Side-chain changes in a nanobody against the protease Prp

The target was the ribosomal processing cysteine protease Prp from Negativicutes: MITVEITRDSVQRIVQFQVKGHSGSAPRGKDIICAGVSALTQSALLGLSQYLNRTIRWQAADGLLSMELCNLPDDQTSAVLETMLLGLKEIVKLEPDYVRIVEYRR

The starting binder was a nanobody (VHH): QVQLQESGGGLVQPGGSLRLSCAASGFTFRLSFMSWVRQAPGEGREWVSSIMPFSGGTAYADSVKGRFTIARDNVKNTLYLLMDSLKSDDTAVYYCARFDMTSIGYSWGQGTQVTVSS

Backbone model:
């Protein structure tokens, strides 16, 4: 089970995400789903850090990929993160028993 | 098949420096998030540092920030950890790890021992 946790601020902009999964290899037939989640979330990290040059706190640890914006979100950070989330929602539709999204507020 | 081989560990005095290396093969190194993780005797594994693909950004645990530097050579497929101002608390086995998105986790190396002792 992959759990994607999204945190929004008081005006509904995404300020943080976490991707939680299993340690070890993906189950048979789920590697393409993990690759999709990986591509979307890692592209968001690259877009925020290397293209938009935003300061982020991030970690790629065993069973966890995380990002938190260090400064206030804006239209550009929201475009990157909402695009990521739209793609993740499509993956949930394909494999609802393997990938889920949970949203939190600050 | 993913292979990660760490080297460069050893015995060093407090205040000393070491450079760890990790030779990587069996995957597209330049496209991978890479990490260093350490495990002190009797402790769980502690994340130390990560580096984004290409020549991207770095992240460090607070305990090593300012003293350790993670780097990658995408031509040689090698990950580095430059450790300066070493303390006894840095004594651990240091693992090179590839963030494996097929499982949202790590593929691990064999580890290299770092011992900081007078």
């Amino acid at each position: 089970m992959i759990t994607v946790e999204i945190t929004r601020d008081s005006v509904q902009r995404i300020v943080q995400f976490q991707v939680k999964g299993h340690s070890g290899s993906a189950p048979r037939g789920k590697d393409i789903i993990c690759a999709g989640v990986s591509a979307l979330t890692q592209s968001a990290l690259l877009g925020l850090s290397q293209y938009l040059n935003r300061t982020i706190r991030w970690q790629a640890a065993d069973g966890l990929l995380s990002m938190e914006l260090c400064n206030l979100p804006d239209d550009q950070t929201s475009a990157v993160l909402e695009t990521m989330l739209l793609g993740l929602k499509e993956i949930v539709k394909l494999e609802p028993d393997y990938v889920r999204i949970v949203e939190y507020r600050r | 098949q993913v292979q990660l081989q760490e080297s460069g560990g050893g015995l060093v005095q407090p205040g000393g420096s070491l450079r760890l290396s990790c030779a990587a093969s069996g995957f597209t190194f330049r496209l991978s998030f890479m990490s260093w993780v350490r495990q002190a005797p009797g402790e769980g594994r502690e994340w130390v540092s990560s580096i984004m693909p290409f020549s991207g950004g770095t992240a460090y645990a607070d305990s090593v920030k300012g003293r350790f530097t993670i780097a990658r050579d995408n031509v040689k497929n090698t990950l580095y950890l430059l450790m300066d101002s070493l303390k006894s608390d840095d004594t651990a086995v240091y693992y090179c790890a590839r963030f494996d998105m097929t499982s949202i986790g790590y593929s691990w190396g064999q580890g290299t021992q770092v011992t900081v002792s007078s």

Residues are numbered sequentially along each chain, not by an antibody scheme. All structures here were predicted, and the verdicts on binding were computed from their interfaces, not measured.

The site on Prp included a helix carrying Ser38, Gln42, Leu45, Leu46 and Ser49, and a strand running through Trp58 and Ala60 into a loop at Asp62 and Gly63. The nanobody's CDR1 and CDR2 lay against this helix and strand. CDR3 met both as well, and reached on to the target's Ile2, Val19 and the loop at Gly24 and Ser25.

The first mutant changed methionine 101 to glutamine and threonine 102 to tryptophan in CDR3. Met101 had rested on target Ser38, while Thr102 only grazed target Ala26, Asp31 and Cys34. Predicted affinity fell sharply. The complex could not be modelled reliably, so there were no new contacts to read. The indole may have been too bulky, or the glutamine too polar.

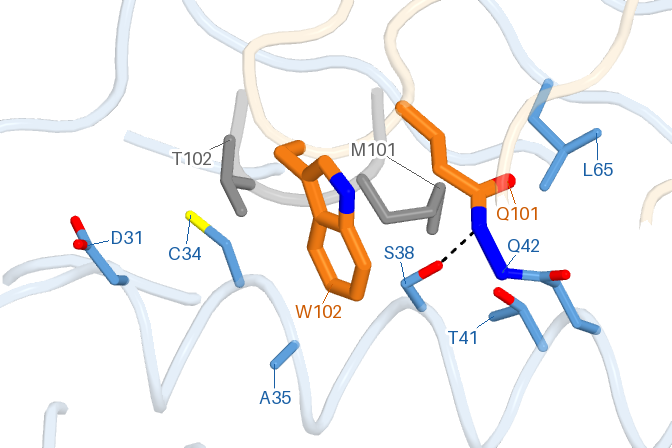
Methionine 101 to glutamine and threonine 102 to tryptophan, with old side chains in gray, new ones in orange and target residues, including Asp31, Cys34 and Ser38, in blue. In every panel, a dashed line is a polar contact in that particular model; some don't hold up in repeat predictions, and the text doesn't count them.

Again from the starting design, glycine 105 was changed to alanine, at a CDR3 position that brushed target Asp62 and Gly63. This mutant was predicted to bind worse. It had no dependable placement on Prp; perhaps the loop needed glycine's backbone freedom or lacked room for a methyl group.

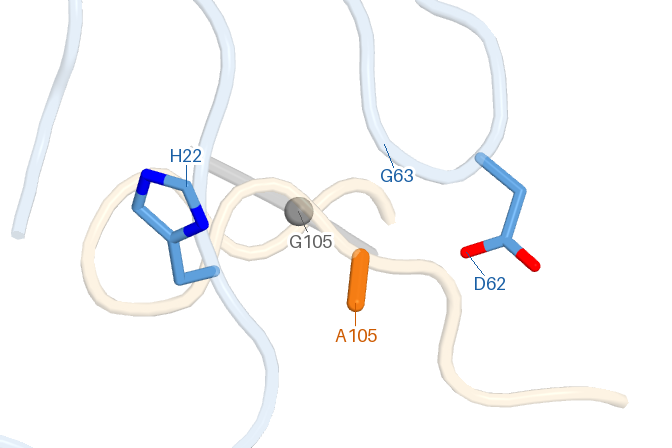
Glycine 105 to alanine, near target His22, Asp62 and Gly63.

Phenylalanine 99 to tyrosine added a hydroxyl to a CDR3 ring that lay against target Ala60 and Leu65. Predicted affinity rose, and this became the best design so far. Tyr99 contacted target Ala60, Ala61 and Leu64, while binder Met101 gained a backbone-to-backbone hydrogen bond with target Ala35 and contact with target Ala39. The hydroxyl had no evident partner on Prp, so the benefit probably came from how CDR3 was seated.

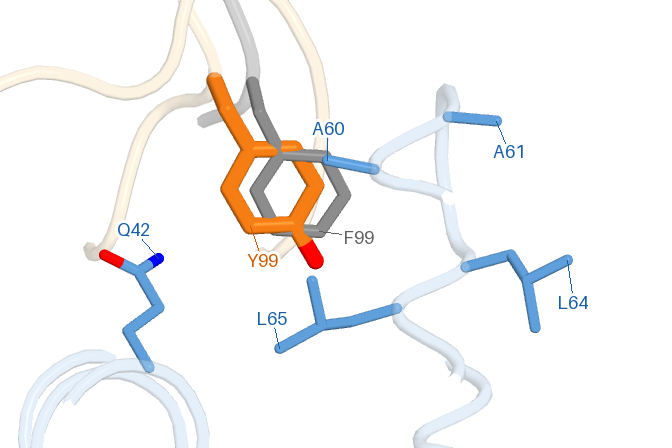
Phenylalanine 99 to tyrosine, with target Ala60, Ala61, Leu64 and Leu65.

Tyrosine 99 to aspartate then replaced the ring touching target Ala60, Ala61 and Leu64 with a short acid. The mutant badly underperformed in silico. Asp99 hydrogen-bonded to the backbone of target Gly63, but binder Ile104 lost its own backbone bond there and its contact with target Val19. Binder Met101 also lost a hydrogen bond to target Ser38. The ring seemed to have supported the rest of the loop.

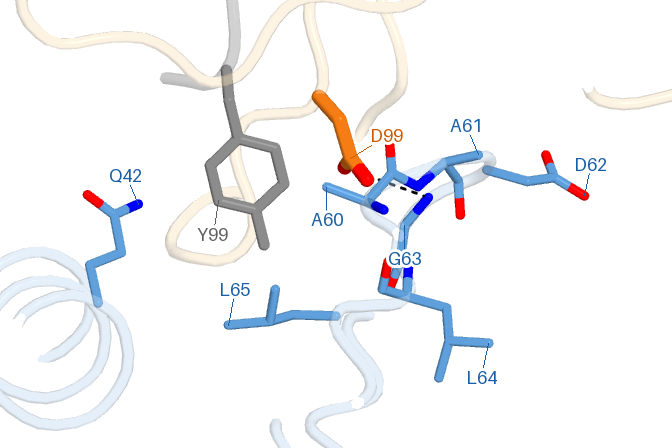
Tyrosine 99 to aspartate, with target Gln42 and Ala60 through Leu65.

With Tyr99 retained, serine 50 was changed to phenylalanine in CDR2. The serine had sat against target Trp58 and hydrogen-bonded to the backbone of target Ala60. The mutation was predicted to weaken binding greatly, and no trustworthy complex emerged. Phenylalanine cannot make that bond and was probably too large for the space.

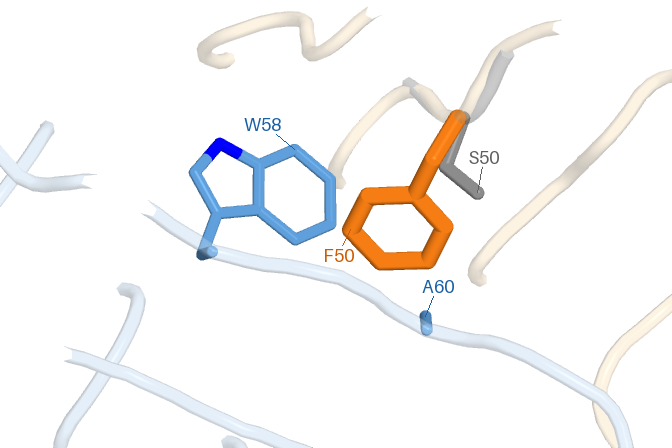
Serine 50 to phenylalanine, laid onto the earlier design's pose beside target Trp58 and Ala60.

Serine 35 to arginine altered a CDR1 residue that also hydrogen-bonded to the backbone of target Ala60. Predicted affinity dropped steeply. The binding mode was uncertain, but a long, charged side chain would likely fit poorly where a small hydroxyl had reached the strand.

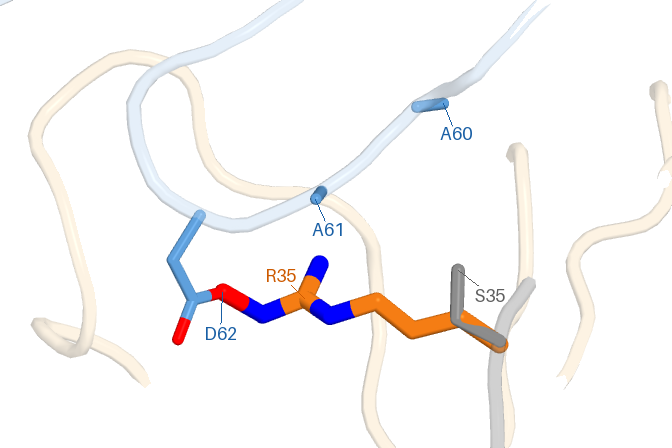
Serine 35 to arginine, with target Ala60, Ala61 and Asp62.

Serine 35 to phenylalanine put an uncharged ring in place of the same hydroxyl. This mutant was also predicted to bind far worse, again without a credible pose. Taken together, the two substitutions pointed to bulk or the missing hydrogen bond more than to charge.

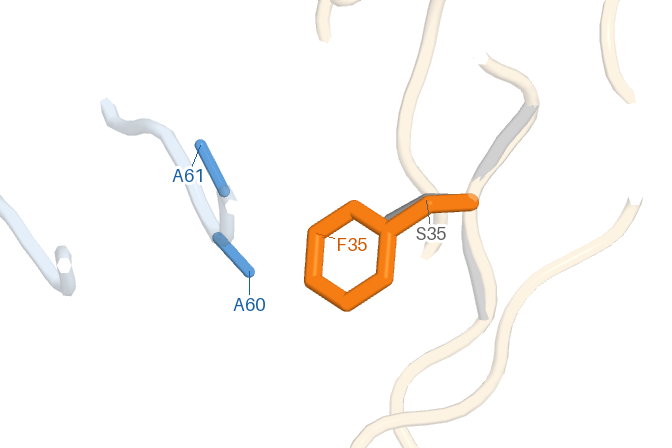
Serine 35 to phenylalanine, superimposed on the earlier design's pose with target Ala60 and Ala61.

In CDR2, proline 53 to leucine changed a residue in only glancing contact with target Leu46 and Gln50. Predicted affinity fell a long way, and the nanobody could not be placed with confidence. Such light contacts did not explain the loss; the proline may have been holding CDR2 in shape.

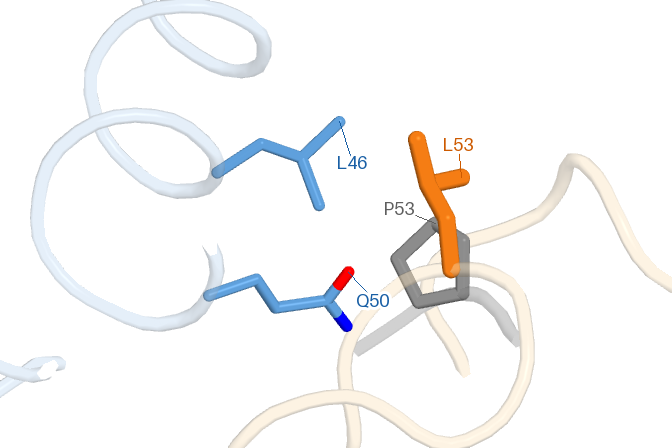
Proline 53 to leucine, beside target Leu46 and Gln50.

The next mutant combined phenylalanine 33 to tyrosine in CDR1 with serine 103 to glycine in CDR3. Phe33 had nestled among target Gln42, Leu45, Trp58 and Ala60. Ser103 had touched target Ser25 and hydrogen-bonded to the backbone of target Gly24. The pair was predicted to weaken binding severely. Tyr33 kept the ring's contacts and added a hydrogen bond to the backbone of target Gln42, but Gly103 made no lasting contact. Binder Met101 also let go of target Ala35 and Ala39, and binder Ile104 of target Val19. A loosened CDR3 was a plausible cause, although neither mutation was tested alone.

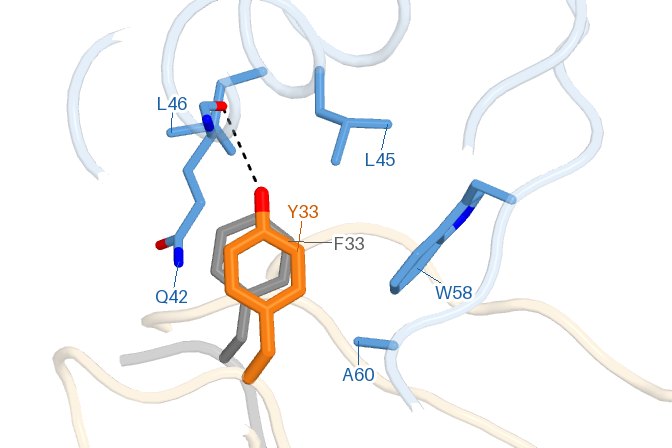
Phenylalanine 33 to tyrosine, among target Gln42, Leu45, Leu46, Trp58 and Ala60.

Tyrosine 99 to serine kept a hydroxyl but removed the binder's ring from target Ala60, Ala61 and Leu64. The mutant was predicted to bind much worse and gave no reliable complex. Like the aspartate, it suggested that this position needed a large, probably aromatic, side chain.

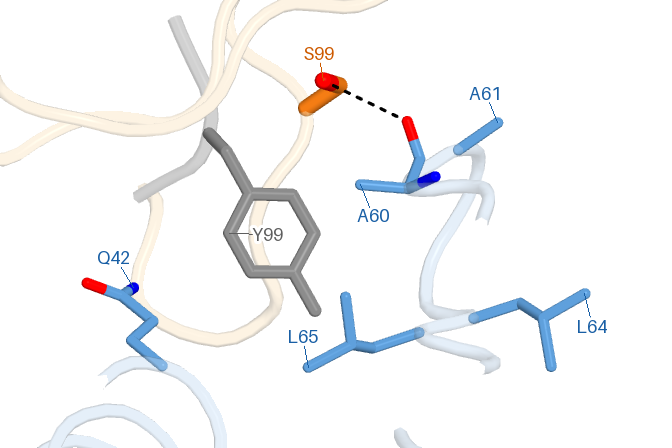
Tyrosine 99 to serine, with target Gln42, Ala60, Ala61, Leu64 and Leu65.

Threonine 102 to asparagine and glycine 105 to serine came together in CDR3. In the best design so far, Thr102 leaned on target Asp31, and Gly105 skimmed target Asp62 and Gly63. Predicted affinity fell heavily. Asn102 made only faint contacts around target Asp31, Ser105 touched target Ser23, and the binder's framework Trp47 lost target Ala61. The earlier alanine result made position 105 a suspect, but the asparagine may have contributed.

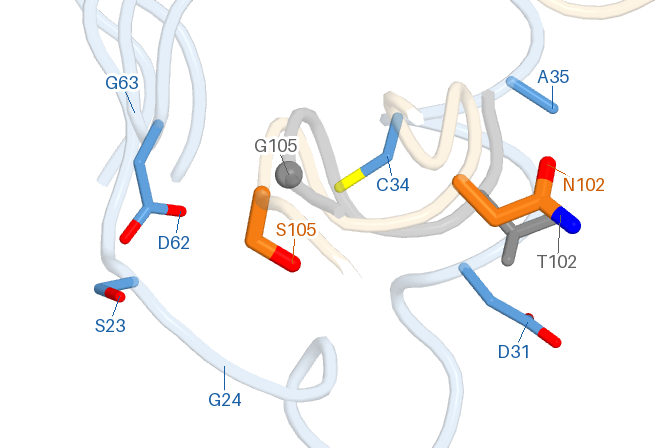
Threonine 102 to asparagine and glycine 105 to serine, with target Ser23, Asp31, Asp62 and Gly63.

Another mutant paired alanine 59 to methionine in CDR2 with tyrosine 106 to histidine in CDR3. Ala59 had touched target Trp58. Tyr106 had lain along target Ala60 to Asp62, hydrogen-bonding to the Ala60 backbone through its hydroxyl and to Asp62 through its own backbone. The mutant underperformed by a wide margin in silico. Met59 reached target Arg57 as well as Trp58, but His106 had no consistent contact, the nanobody shifted, and its Met101 lost hydrogen bonds to target Ala35 and Ser38. Either mutation could have caused the shift.

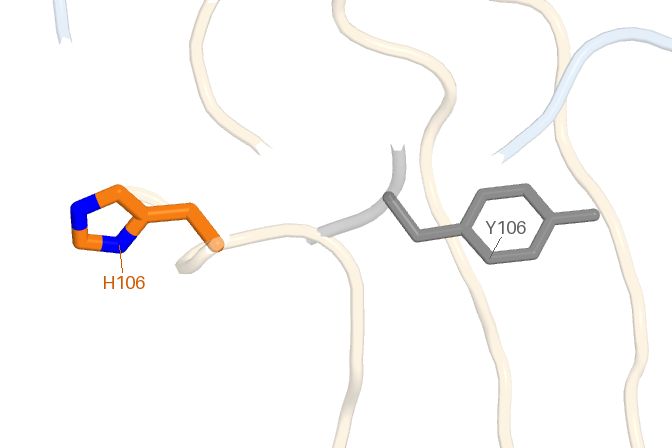
Tyrosine 106 to histidine, with the old binder laid onto the new pose and no target residue near enough to draw.

Methionine 52 to glutamine and glycine 57 to histidine both lay in CDR2. Met52 had contacted target Leu45, Leu46, Ser49 and Trp58, whereas Gly57 scarcely reached target Gln50 and Trp58. The pair was predicted to strengthen binding, and both joined Tyr99 in the best design so far. Gln52 kept the leucine and tryptophan contacts and hydrogen-bonded to target Ser49 and Gln50. His57 settled against target Ser49, and binder Phe33 and Phe54 gained contact with target Leu46. Polar groups probably suited this partly polar stretch of helix, though the credit could not be divided between the mutations.

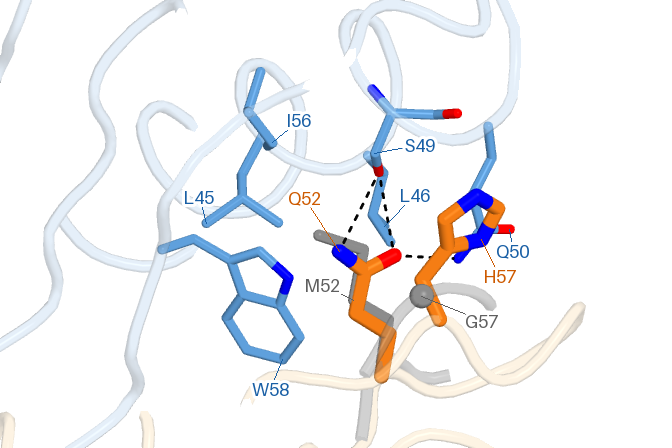
Methionine 52 to glutamine and glycine 57 to histidine, with target Leu45, Leu46, Ser49, Gln50 and Trp58.

On that background, phenylalanine 33 to threonine replaced the CDR1 ring that now touched target Gln42, Leu45, Leu46 and Trp58. Predicted affinity plunged, and the model gave no convincing arrangement of the two proteins. Threonine was presumably too small to cover this largely hydrophobic patch between helix and strand.

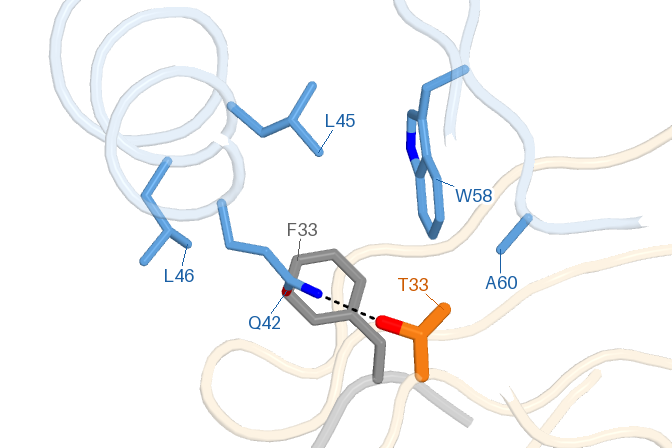
Phenylalanine 33 to threonine, with target Gln42, Leu45, Leu46 and Trp58.

Tyrosine 106 to leucine exchanged the CDR3 ring along target Ala60 to Asp62, with its hydrogen bond to the Ala60 backbone, for an aliphatic side chain. This mutant outperformed the best design so far in silico and replaced it. Leu106 still lay against target Ala61 and Asp62 and kept the backbone hydrogen bond to Asp62. Binder Ile104 gained contact with target Gly21, while binder Gln52 lost target Leu45. The tyrosine's hydroxyl was apparently dispensable, and leucine may have let CDR3 settle better, though the contacts did not fully explain the gain.

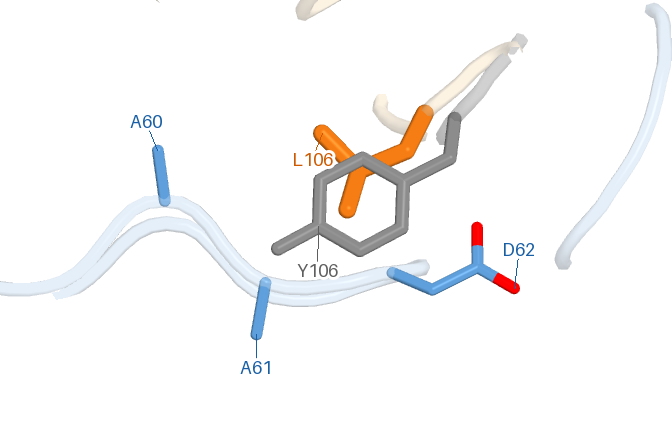
Tyrosine 106 to leucine, beside target Ala60, Ala61 and Asp62.

With Leu106 in place, glutamine 52 to serine was combined with proline 53 to asparagine. Gln52 had touched target Leu46 and Trp58 and hydrogen-bonded to target Ser49 and Gln50. Pro53 by now rested on target Leu46, its backbone bonded to Gln50. The mutant was predicted to bind worse. Ser52 retained only target Trp58, and Asn53 hardly met the helix. The binder also lost the contact of Phe54 with target Leu46, and hydrogen bonds from the Ser55 backbone to target Gln50 and from His57 to target Trp58. A shorter reach at 52, a less rigid loop at 53, or both may have loosened CDR2.

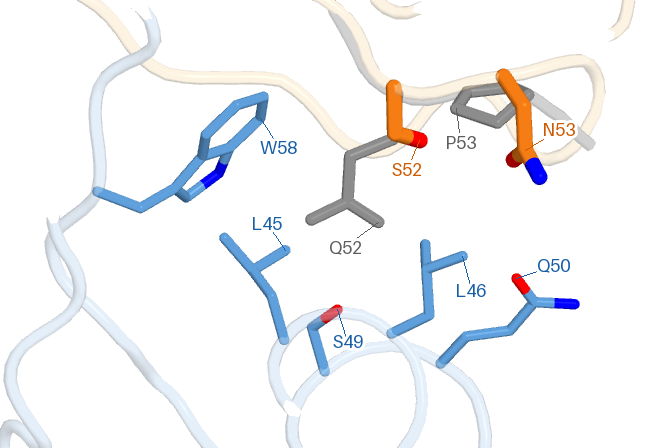
Glutamine 52 to serine and proline 53 to asparagine, with target Leu46, Ser49, Gln50 and Trp58.

The best design overall carried methionine 52 to glutamine, glycine 57 to histidine, phenylalanine 99 to tyrosine and tyrosine 106 to leucine. It had a confidently modelled interface and was predicted to bind far better than the start. Its sequence was: QVQLQESGGGLVQPGGSLRLSCAASGFTFRLSFMSWVRQAPGEGREWVSSIQPFSGHTAYADSVKGRFTIARDNVKNTLYLLMDSLKSDDTAVYYCARYDMTSIGLSWGQGTQVTVSS

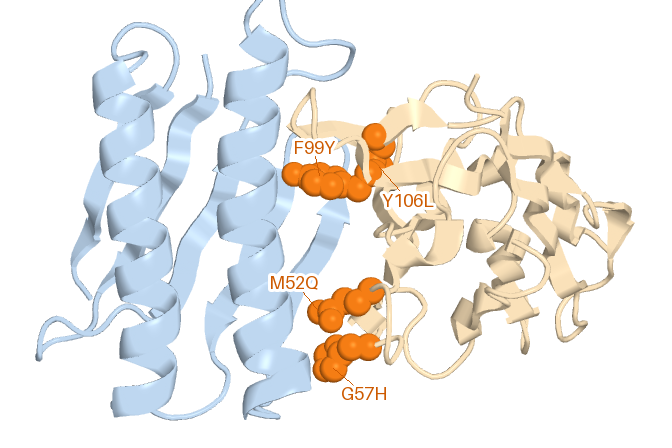
The whole final complex, with the target in pale blue, the binder in pale orange and the side chains that differ from the start as orange spheres.

Along Prp's strand, the predictions favored small serines at binder positions 35 and 50, each hydrogen-bonded to the backbone of target Ala60. Between strand and helix they favored aromatic rings, with phenylalanine at binder position 33 and tyrosine ahead of phenylalanine at 99. Near target Leu46, Ser49 and Gln50, they preferred a CDR2 that could both pack and hydrogen-bond, with Gln52 and His57 together and Pro53 retained.

In CDR3, the predictions favored glycine at 105 and leucine at 106, beside target Asp62. The best design also kept Met101 on the target helix, Thr102 on target Asp31, Ser103 bonded to target Gly24, and Ile104 in a hydrophobic pocket around target Ile2, Val19 and Val37, although none of these was varied alone. The changes to avoid, on these predictions, were bulky side chains at binder positions 35 and 50, small polar ones at 33 and 99, and replacement of Pro53 or Gly105, even where they appeared to make little contact.